The binder, a nanobody, covered a surface of a cyanovirin-N domain-containing protein from Agaricomycetes, whose sequence here may represent a single domain. On one side of this surface, a strand and its adjoining loop presented acidic side chains. On the other, a short helix led into strands bearing leucine, valine and threonine.

Target sequence: MKFFTASLLSLSAVVLSVMGSTIPPATWTRIEDVSSEVNGNITALEKRGGPEYVTCYNSGTKIDRAPSVTCIDNFCASVFGTRLAPGQTVALRYYWGSFTILLSAQAINGCSWSIDKNCNRLLRKPLDECNTRGENGKQGGYVTDLCGQWRYDPGSNGSDE

Starting nanobody: QVQLVESGGGSVQAGGSLRLSCAASGYTFIIKTMGWFRQAPGKEREGVAALRVVSGRTYYADSVKGRFTVSLDNAKNTVYLQMNSLKPEDTALYYCAASRSILLDPFDPDGYDYWGQGTQVTVSA

Nothing was measured in the laboratory: every structure and outcome below is a computational prediction. Residues are numbered sequentially along each chain, not by an antibody scheme.

In the starting model, Arg52, Ser55 and Arg57 of the binder's CDR2 gathered around target Asp33, while Lys32 of CDR1 rested on target Ser78. CDR3 residues Ser101, Ile102 and Leu104 lay along the helix end and neighbouring strands. Each variant was made from, and compared with, the best design so far, termed the reference.

## Val53Ala

The substitution Val53Ala was predicted to be neutral, and the starting design remained the reference. Neither side chain at this CDR2 position made a lasting contact with the target, which probably explains the tolerance. Binder Ser55 lost its packing against target Asp33 without evident cost.

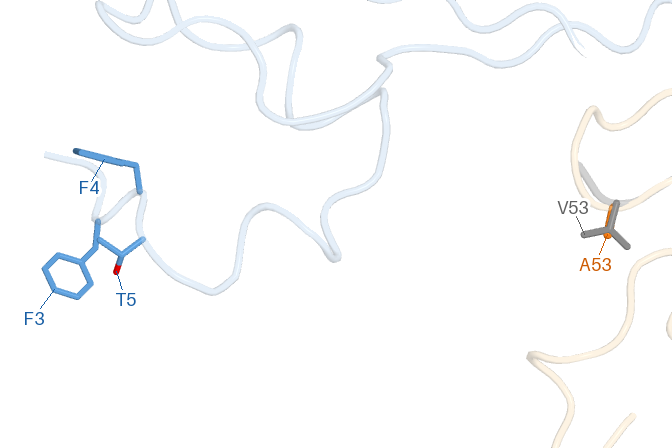
Val53Ala near target Phe3, Phe4 and Thr5, with the old side chain gray, the new one orange and the target's residues blue, as in every close-up. In every panel, a dashed line is a polar contact in that particular model; the text follows the consensus of the predictions, so the two can differ.

## Val54Trp + Arg57Gln

With Val54Trp + Arg57Gln, predicted affinity decreased sharply, and the binder could no longer be placed reliably. In CDR2, Val54 had lain against target Ile31, while Arg57 had formed salt bridges with target Asp33 and Glu37. Glutamine lacks the charge for these bridges and tryptophan is far bulkier than valine, so either could have been responsible.

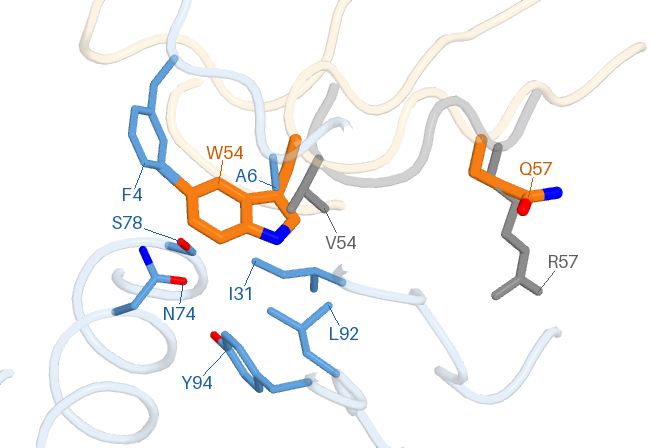
Val54Trp + Arg57Gln, with target residues including Ile31, Ser78 and Leu92.

## Ser101Asn

The Ser101Asn variant ranked lower than the reference. The CDR3 serine had hydrogen-bonded to the backbone of target Phe80, and with asparagine the binding mode became uncertain. Since asparagine can also donate hydrogen bonds, the contacts offered no clear explanation.

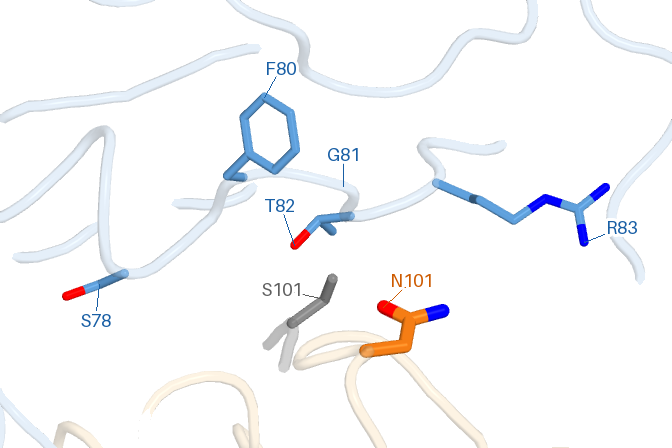
Ser101Asn beside target Phe80, Gly81 and Thr82.

## Val54Ile + Leu104Phe

Together, Val54Ile + Leu104Phe were predicted to be strongly deleterious, and yielded no dependable model of the complex. Val54 had contacted target Ile31, and Leu104 of CDR3 had nestled among target Thr82, Leu84, Gln88 and Val90. Both replacements were hydrophobic but larger, suggesting a poor steric fit at one or both sites.

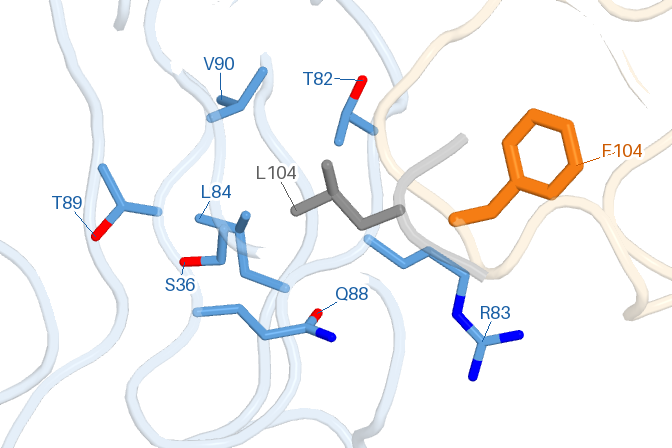
Leu104Phe, with the variant laid onto the earlier design's pose, near target Thr82, Leu84, Gln88 and Val90.

## Leu104Ser

Leu104Ser alone was predicted to impair binding severely. Leucine had covered the largely nonpolar patch around target Leu84 and Val90, whereas the serine variant found no convincing position on the target. A short, polar side chain would probably leave that patch unfilled.

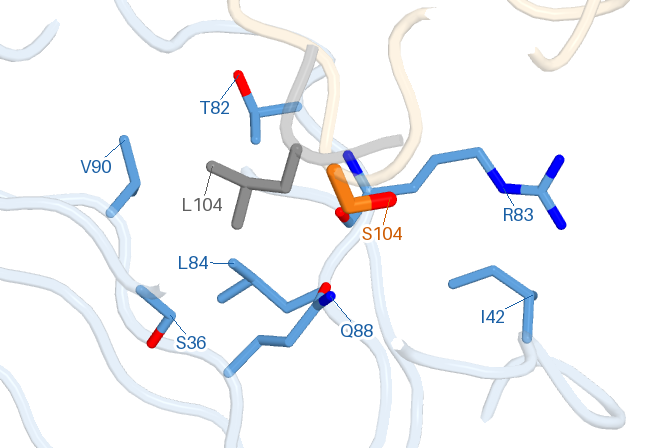
Leu104Ser, superimposed on the earlier design's pose, with target Thr82, Leu84 and Val90.

## Ser101Glu + Asp105Thr

The variant carrying Ser101Glu + Asp105Thr was predicted to bind more tightly and became the reference. In place of the serine's hydrogen bond to target Phe80, Glu101 lay against target Gly81 and formed a salt bridge with Arg83. Thr105, also in CDR3, grazed target Gly40 as the aspartate had, and now Gln88 too. Binder Lys32 gained a hydrogen bond to the backbone of target Ser78. The new charge pair may have helped, but the substitutions could not be credited separately.

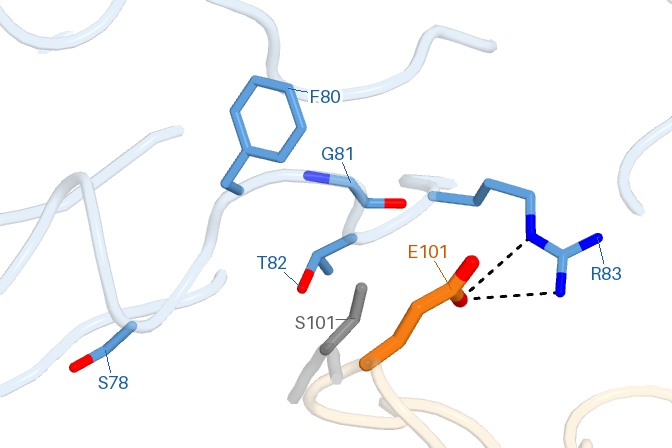
Ser101Glu with target Phe80, Gly81 and Arg83.

## Leu104Gly + Thr105Lys

Leu104Gly + Thr105Lys ranked far below the new reference, with no trustworthy binding arrangement. Glycine removed the side chain that had covered target Leu84 and Val90, while lysine added a positive charge where threonine had only brushed the target. Given the serine result, losing leucine may have sufficed, although the lysine's share was unknown.

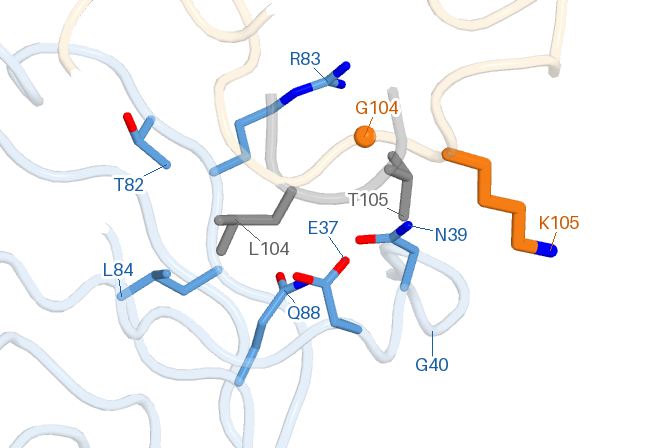
Leu104Gly + Thr105Lys near target Gly40, Thr82, Leu84 and Gln88.

## Arg57Ala

Predicted affinity fell steeply with Arg57Ala. The arginine had formed salt bridges with target Asp33 and Glu37 and hydrogen bonds to the backbone of Asp33 and Ser35. Alanine kept only a marginal contact with Asp33, and binder Val54 lost a contact with target Leu92. This acidic edge appeared to need a long, positively charged hydrogen-bond donor.

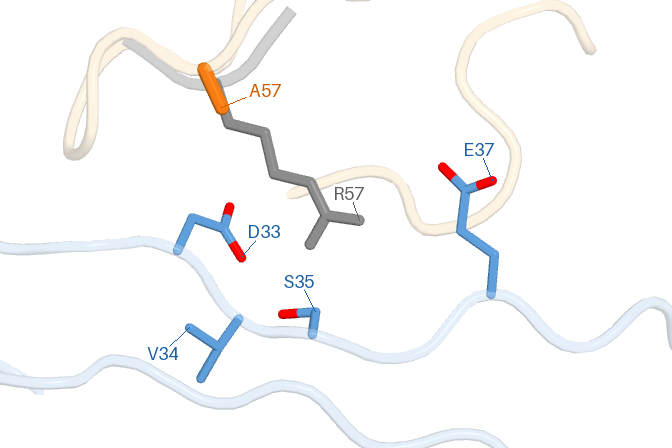
Arg57Ala facing target Asp33, Ser35 and Glu37.

## Arg52Tyr + Leu104Arg

The combination Arg52Tyr + Leu104Arg was predicted to bind much more weakly, and its placement was unresolved. In the reference, Arg52 had paired with target Asp33 and Glu37, and Leu104 had occupied the patch around target Val90. The variant removed a charge from the acidic site and brought one to the nonpolar site, either of which might have been harmful.

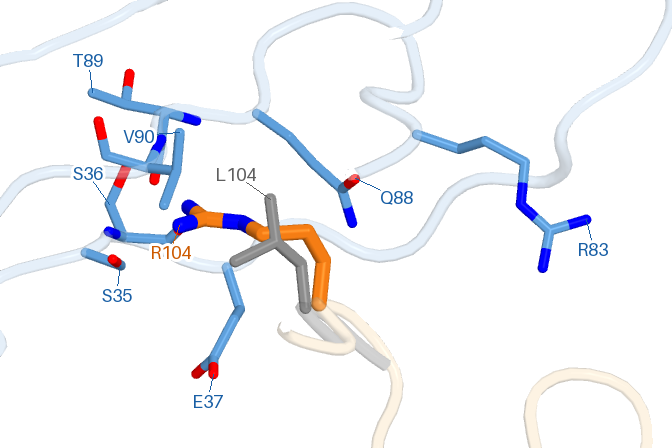
Leu104Arg, overlaid on the earlier design's pose, with target Glu37, Gln88 and Val90.

## Ile102Phe

Ile102Phe was predicted to be beneficial and was carried forward. Isoleucine had contacted target Ser78 and Val79. Phenylalanine gave up Ser78 but spread across Asp33, Val79, Thr82, Val90 and Leu92, keeping the backbone hydrogen bond to Thr82. The ring probably filled this mostly hydrophobic surface more completely.

The binder also shifted: its Val54 met target Ser78, its Glu101 met target Thr82, and its Lys32 switched a hydrogen bond from the backbone of target Ser78 to that of Phe80.

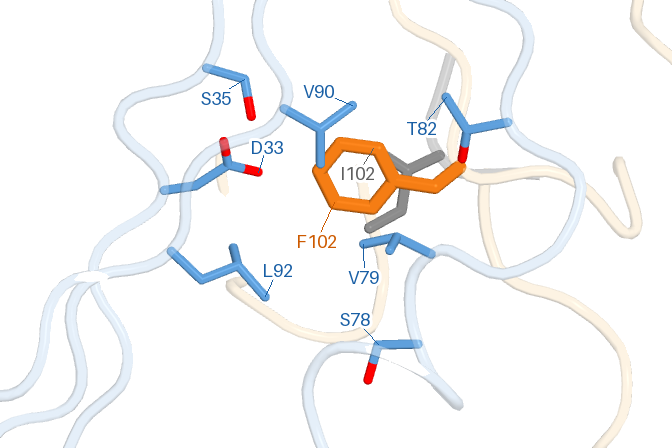
Ile102Phe among target Asp33, Val79, Thr82, Val90 and Leu92.

## Arg100Ser + Glu101Ile

Predicted affinity increased with Arg100Ser + Glu101Ile, and both CDR3 substitutions entered the reference. Neither residue at position 100 engaged the target consistently. Glu101 had contacted target Thr82 and made a salt bridge and a hydrogen bond to Arg83, whereas Ile101 simply rested on target Gly81. Binder Lys32 also lost its bond to target Phe80. The contacts did not explain the gain, but the salt bridge was evidently dispensable in this setting.

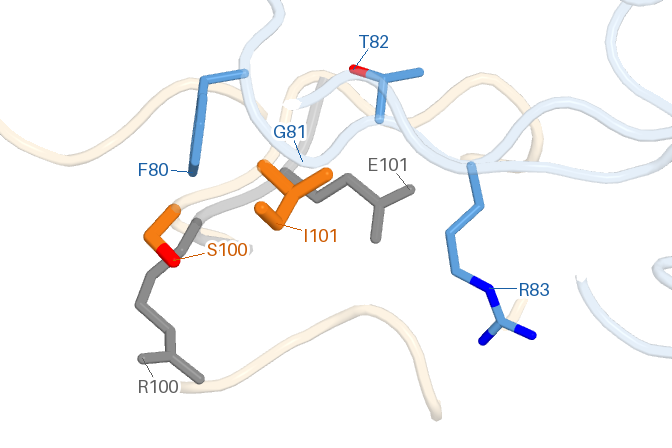
Arg100Ser + Glu101Ile beside target Phe80, Gly81, Thr82 and Arg83.

## Lys32Thr

Lys32Thr, in CDR1, was predicted to impair binding. Lysine had lain against target Ser78 and hydrogen-bonded to the backbone of Ala77, while threonine only skimmed Ser78. The binder moved, and its Val54 left Ser78 as well. Threonine was probably too short to reach the backbone at the end of the helix.

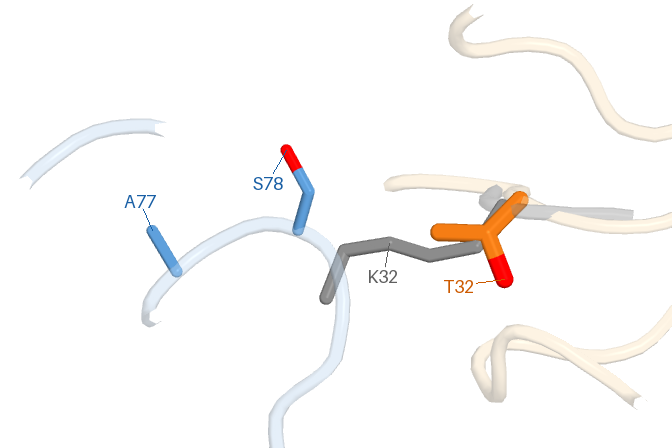
Lys32Thr next to target Ala77 and Ser78.

## Phe102Val

The Phe102Val variant was predicted to bind more weakly. Valine preserved the backbone hydrogen bond to target Thr82, but the ring's packing against Asp33, Val79, Val90 and Leu92 disappeared and the binder shifted. Together with the isoleucine comparison, this suggested that the site rewarded a large hydrophobic side chain.

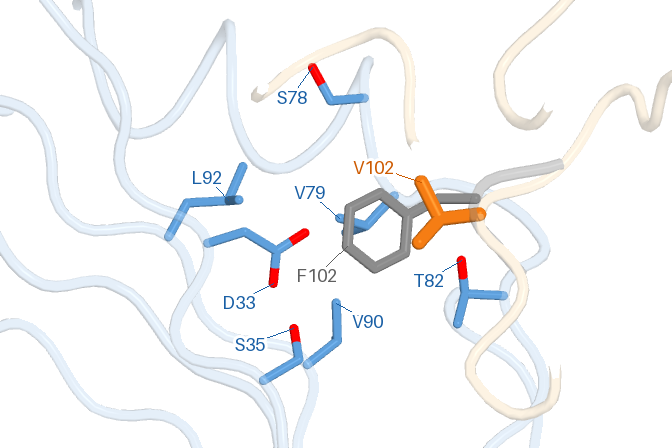
Phe102Val with target Val79, Thr82, Val90 and Leu92.

## Leu104Arg

On its own, Leu104Arg was predicted to be highly deleterious. Leucine's fit against target Thr82, Leu84, Gln88 and Val90 gave way to an ill-defined complex. A long, charged side chain seemed incompatible with this patch. It could also have accounted for the earlier result with Arg52Tyr, whose own effect remained unknown.

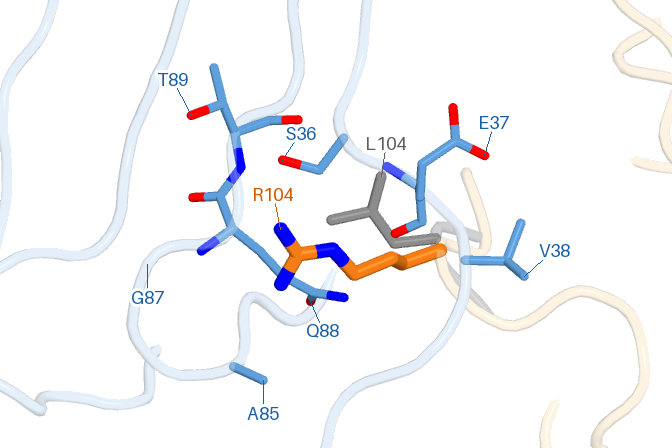
Leu104Arg, laid over the earlier design's pose, near target Glu37, Val38 and Gln88.

## Ser55Phe + Arg57Met

Ser55Phe + Arg57Met ranked much lower than the reference. Phe55 still contacted target Ile31 but lost the serine's packing and hydrogen bond with Asp33. Met57 lay against Asp33 without any of the arginine's salt bridges or hydrogen bonds. The binder shifted, its Val54 leaving target Ser78 and Leu92 while its Lys32 gained a bond to the Ser78 backbone. Nonpolar packing apparently could not replace the polar network, although the two effects were not separated.

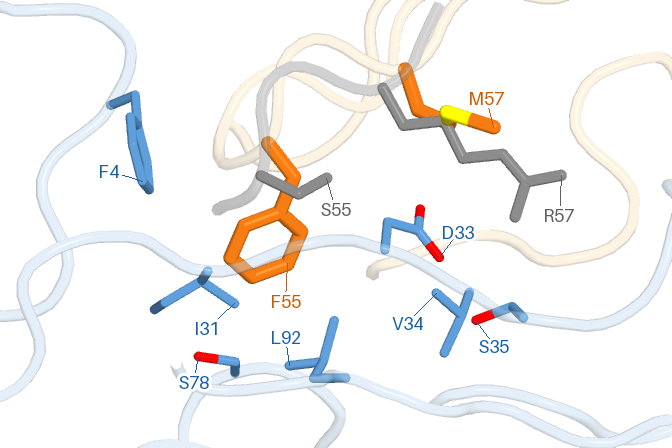
Ser55Phe + Arg57Met with target Ile31, Asp33 and Ser35.

## Ile101Glu + Thr105Asp

Reinstating two earlier residues through Ile101Glu + Thr105Asp decreased predicted affinity. Glu101 regained the salt bridge to target Arg83 in exchange for isoleucine's contact with Gly81. Asp105 grazed target Asn39 instead of Val38 and Gly40, and the binder's position changed. Both favourable CDR3 pairs had removed an acidic residue from one of these positions, so negative charge may have been unhelpful here, but neither position was isolated.

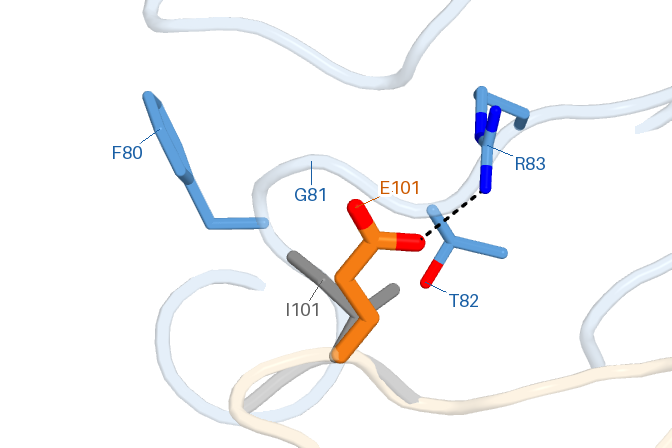
Ile101Glu beside target Gly81 and Arg83.

## Tyr59Val

Tyr59Val was predicted to be neutral and was not retained. The CDR2 tyrosine had lain on target Val38, whereas valine made only a glancing contact with Glu37. As the binder shifted, its Val54 left target Ser78 and its Ser55 lost the hydrogen bond to Asp33 but met target Glu32. Binder Ala24 and Ile31 also reached target Phe3. These new contacts may have offset the losses.

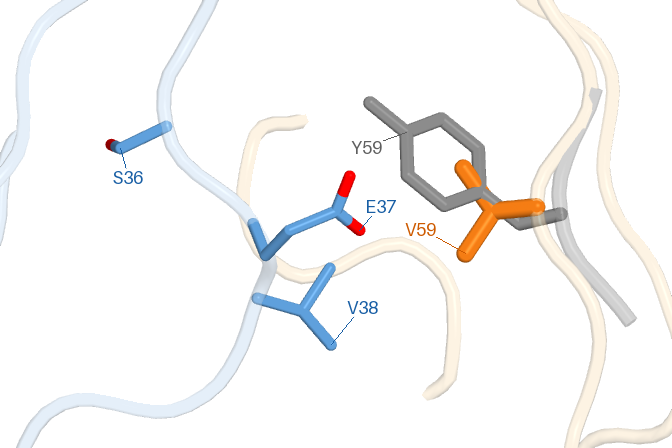
Tyr59Val near target Ser36, Glu37 and Val38.

## Leu104Ala

With Leu104Ala, the binder was predicted to bind more weakly. Leucine's packing was lost, leaving a backbone hydrogen bond to target Gln88. Binder Val54 also lost target Ser78, and Ser55 its hydrogen bond to target Asp33. The penalty was milder than for serine or arginine, perhaps because alanine underfilled the patch without adding a polar group, though serine had been tested in an earlier reference.

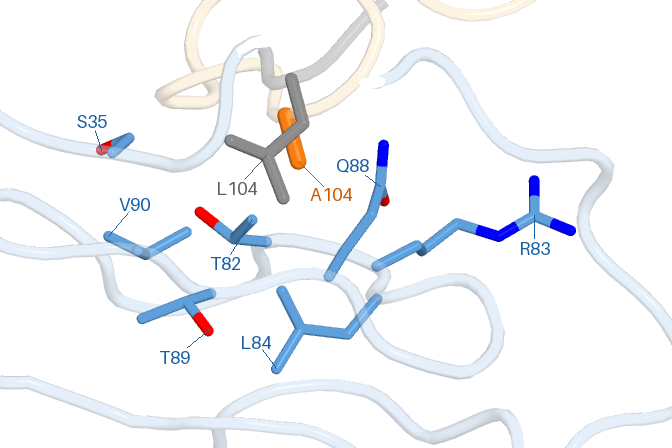
Leu104Ala with target Thr82, Leu84, Gln88 and Val90.

## Requirements of the interface

The best design was the reference established by Arg100Ser + Glu101Ile. It differed from the start by Arg100Ser + Ser101Ile + Ile102Phe + Asp105Thr, all in CDR3, and ranked far higher, with a confidently modelled interface.

Final nanobody: QVQLVESGGGSVQAGGSLRLSCAASGYTFIIKTMGWFRQAPGKEREGVAALRVVSGRTYYADSVKGRFTVSLDNAKNTVYLQMNSLKPEDTALYYCAASSIFLLTPFDPDGYDYWGQGTQVTVSA

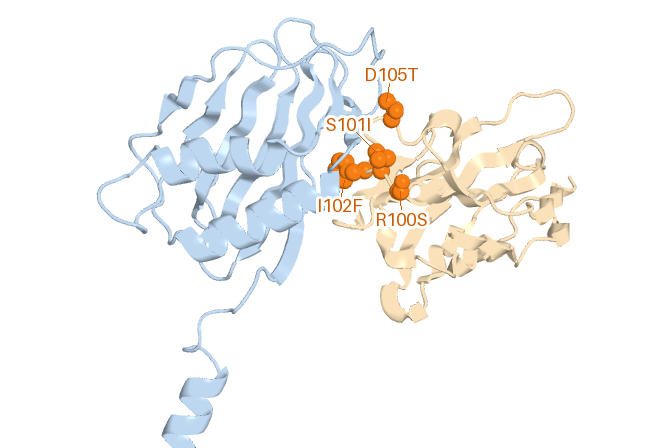
The whole final complex, with the target pale blue, the binder pale orange and the side chains that differ from the start as orange spheres.

The predictions favoured a binder that combined positive charge with well-fitted hydrophobic side chains. At target Asp33 and Glu37, they favoured Arg57, accompanied by Arg52 and Ser55, whose individual contributions were not isolated. Around target Val79, Val90 and Leu92, position 102 did best with an aromatic ring. The adjacent patch of Thr82, Leu84, Gln88 and Val90 preferred leucine at position 104 to every alternative tried, and the helix end at Ala77 and Ser78 preferred the long Lys32 to threonine.

Binder positions 53 and 59 tolerated smaller residues, while support for Ser100, Ile101 and Thr105 came only from paired substitutions. The predictions argued against removing the charge at position 57, shortening the side chains at 32 or 102, making both 101 and 105 acidic, or placing a small, polar or charged residue at 104.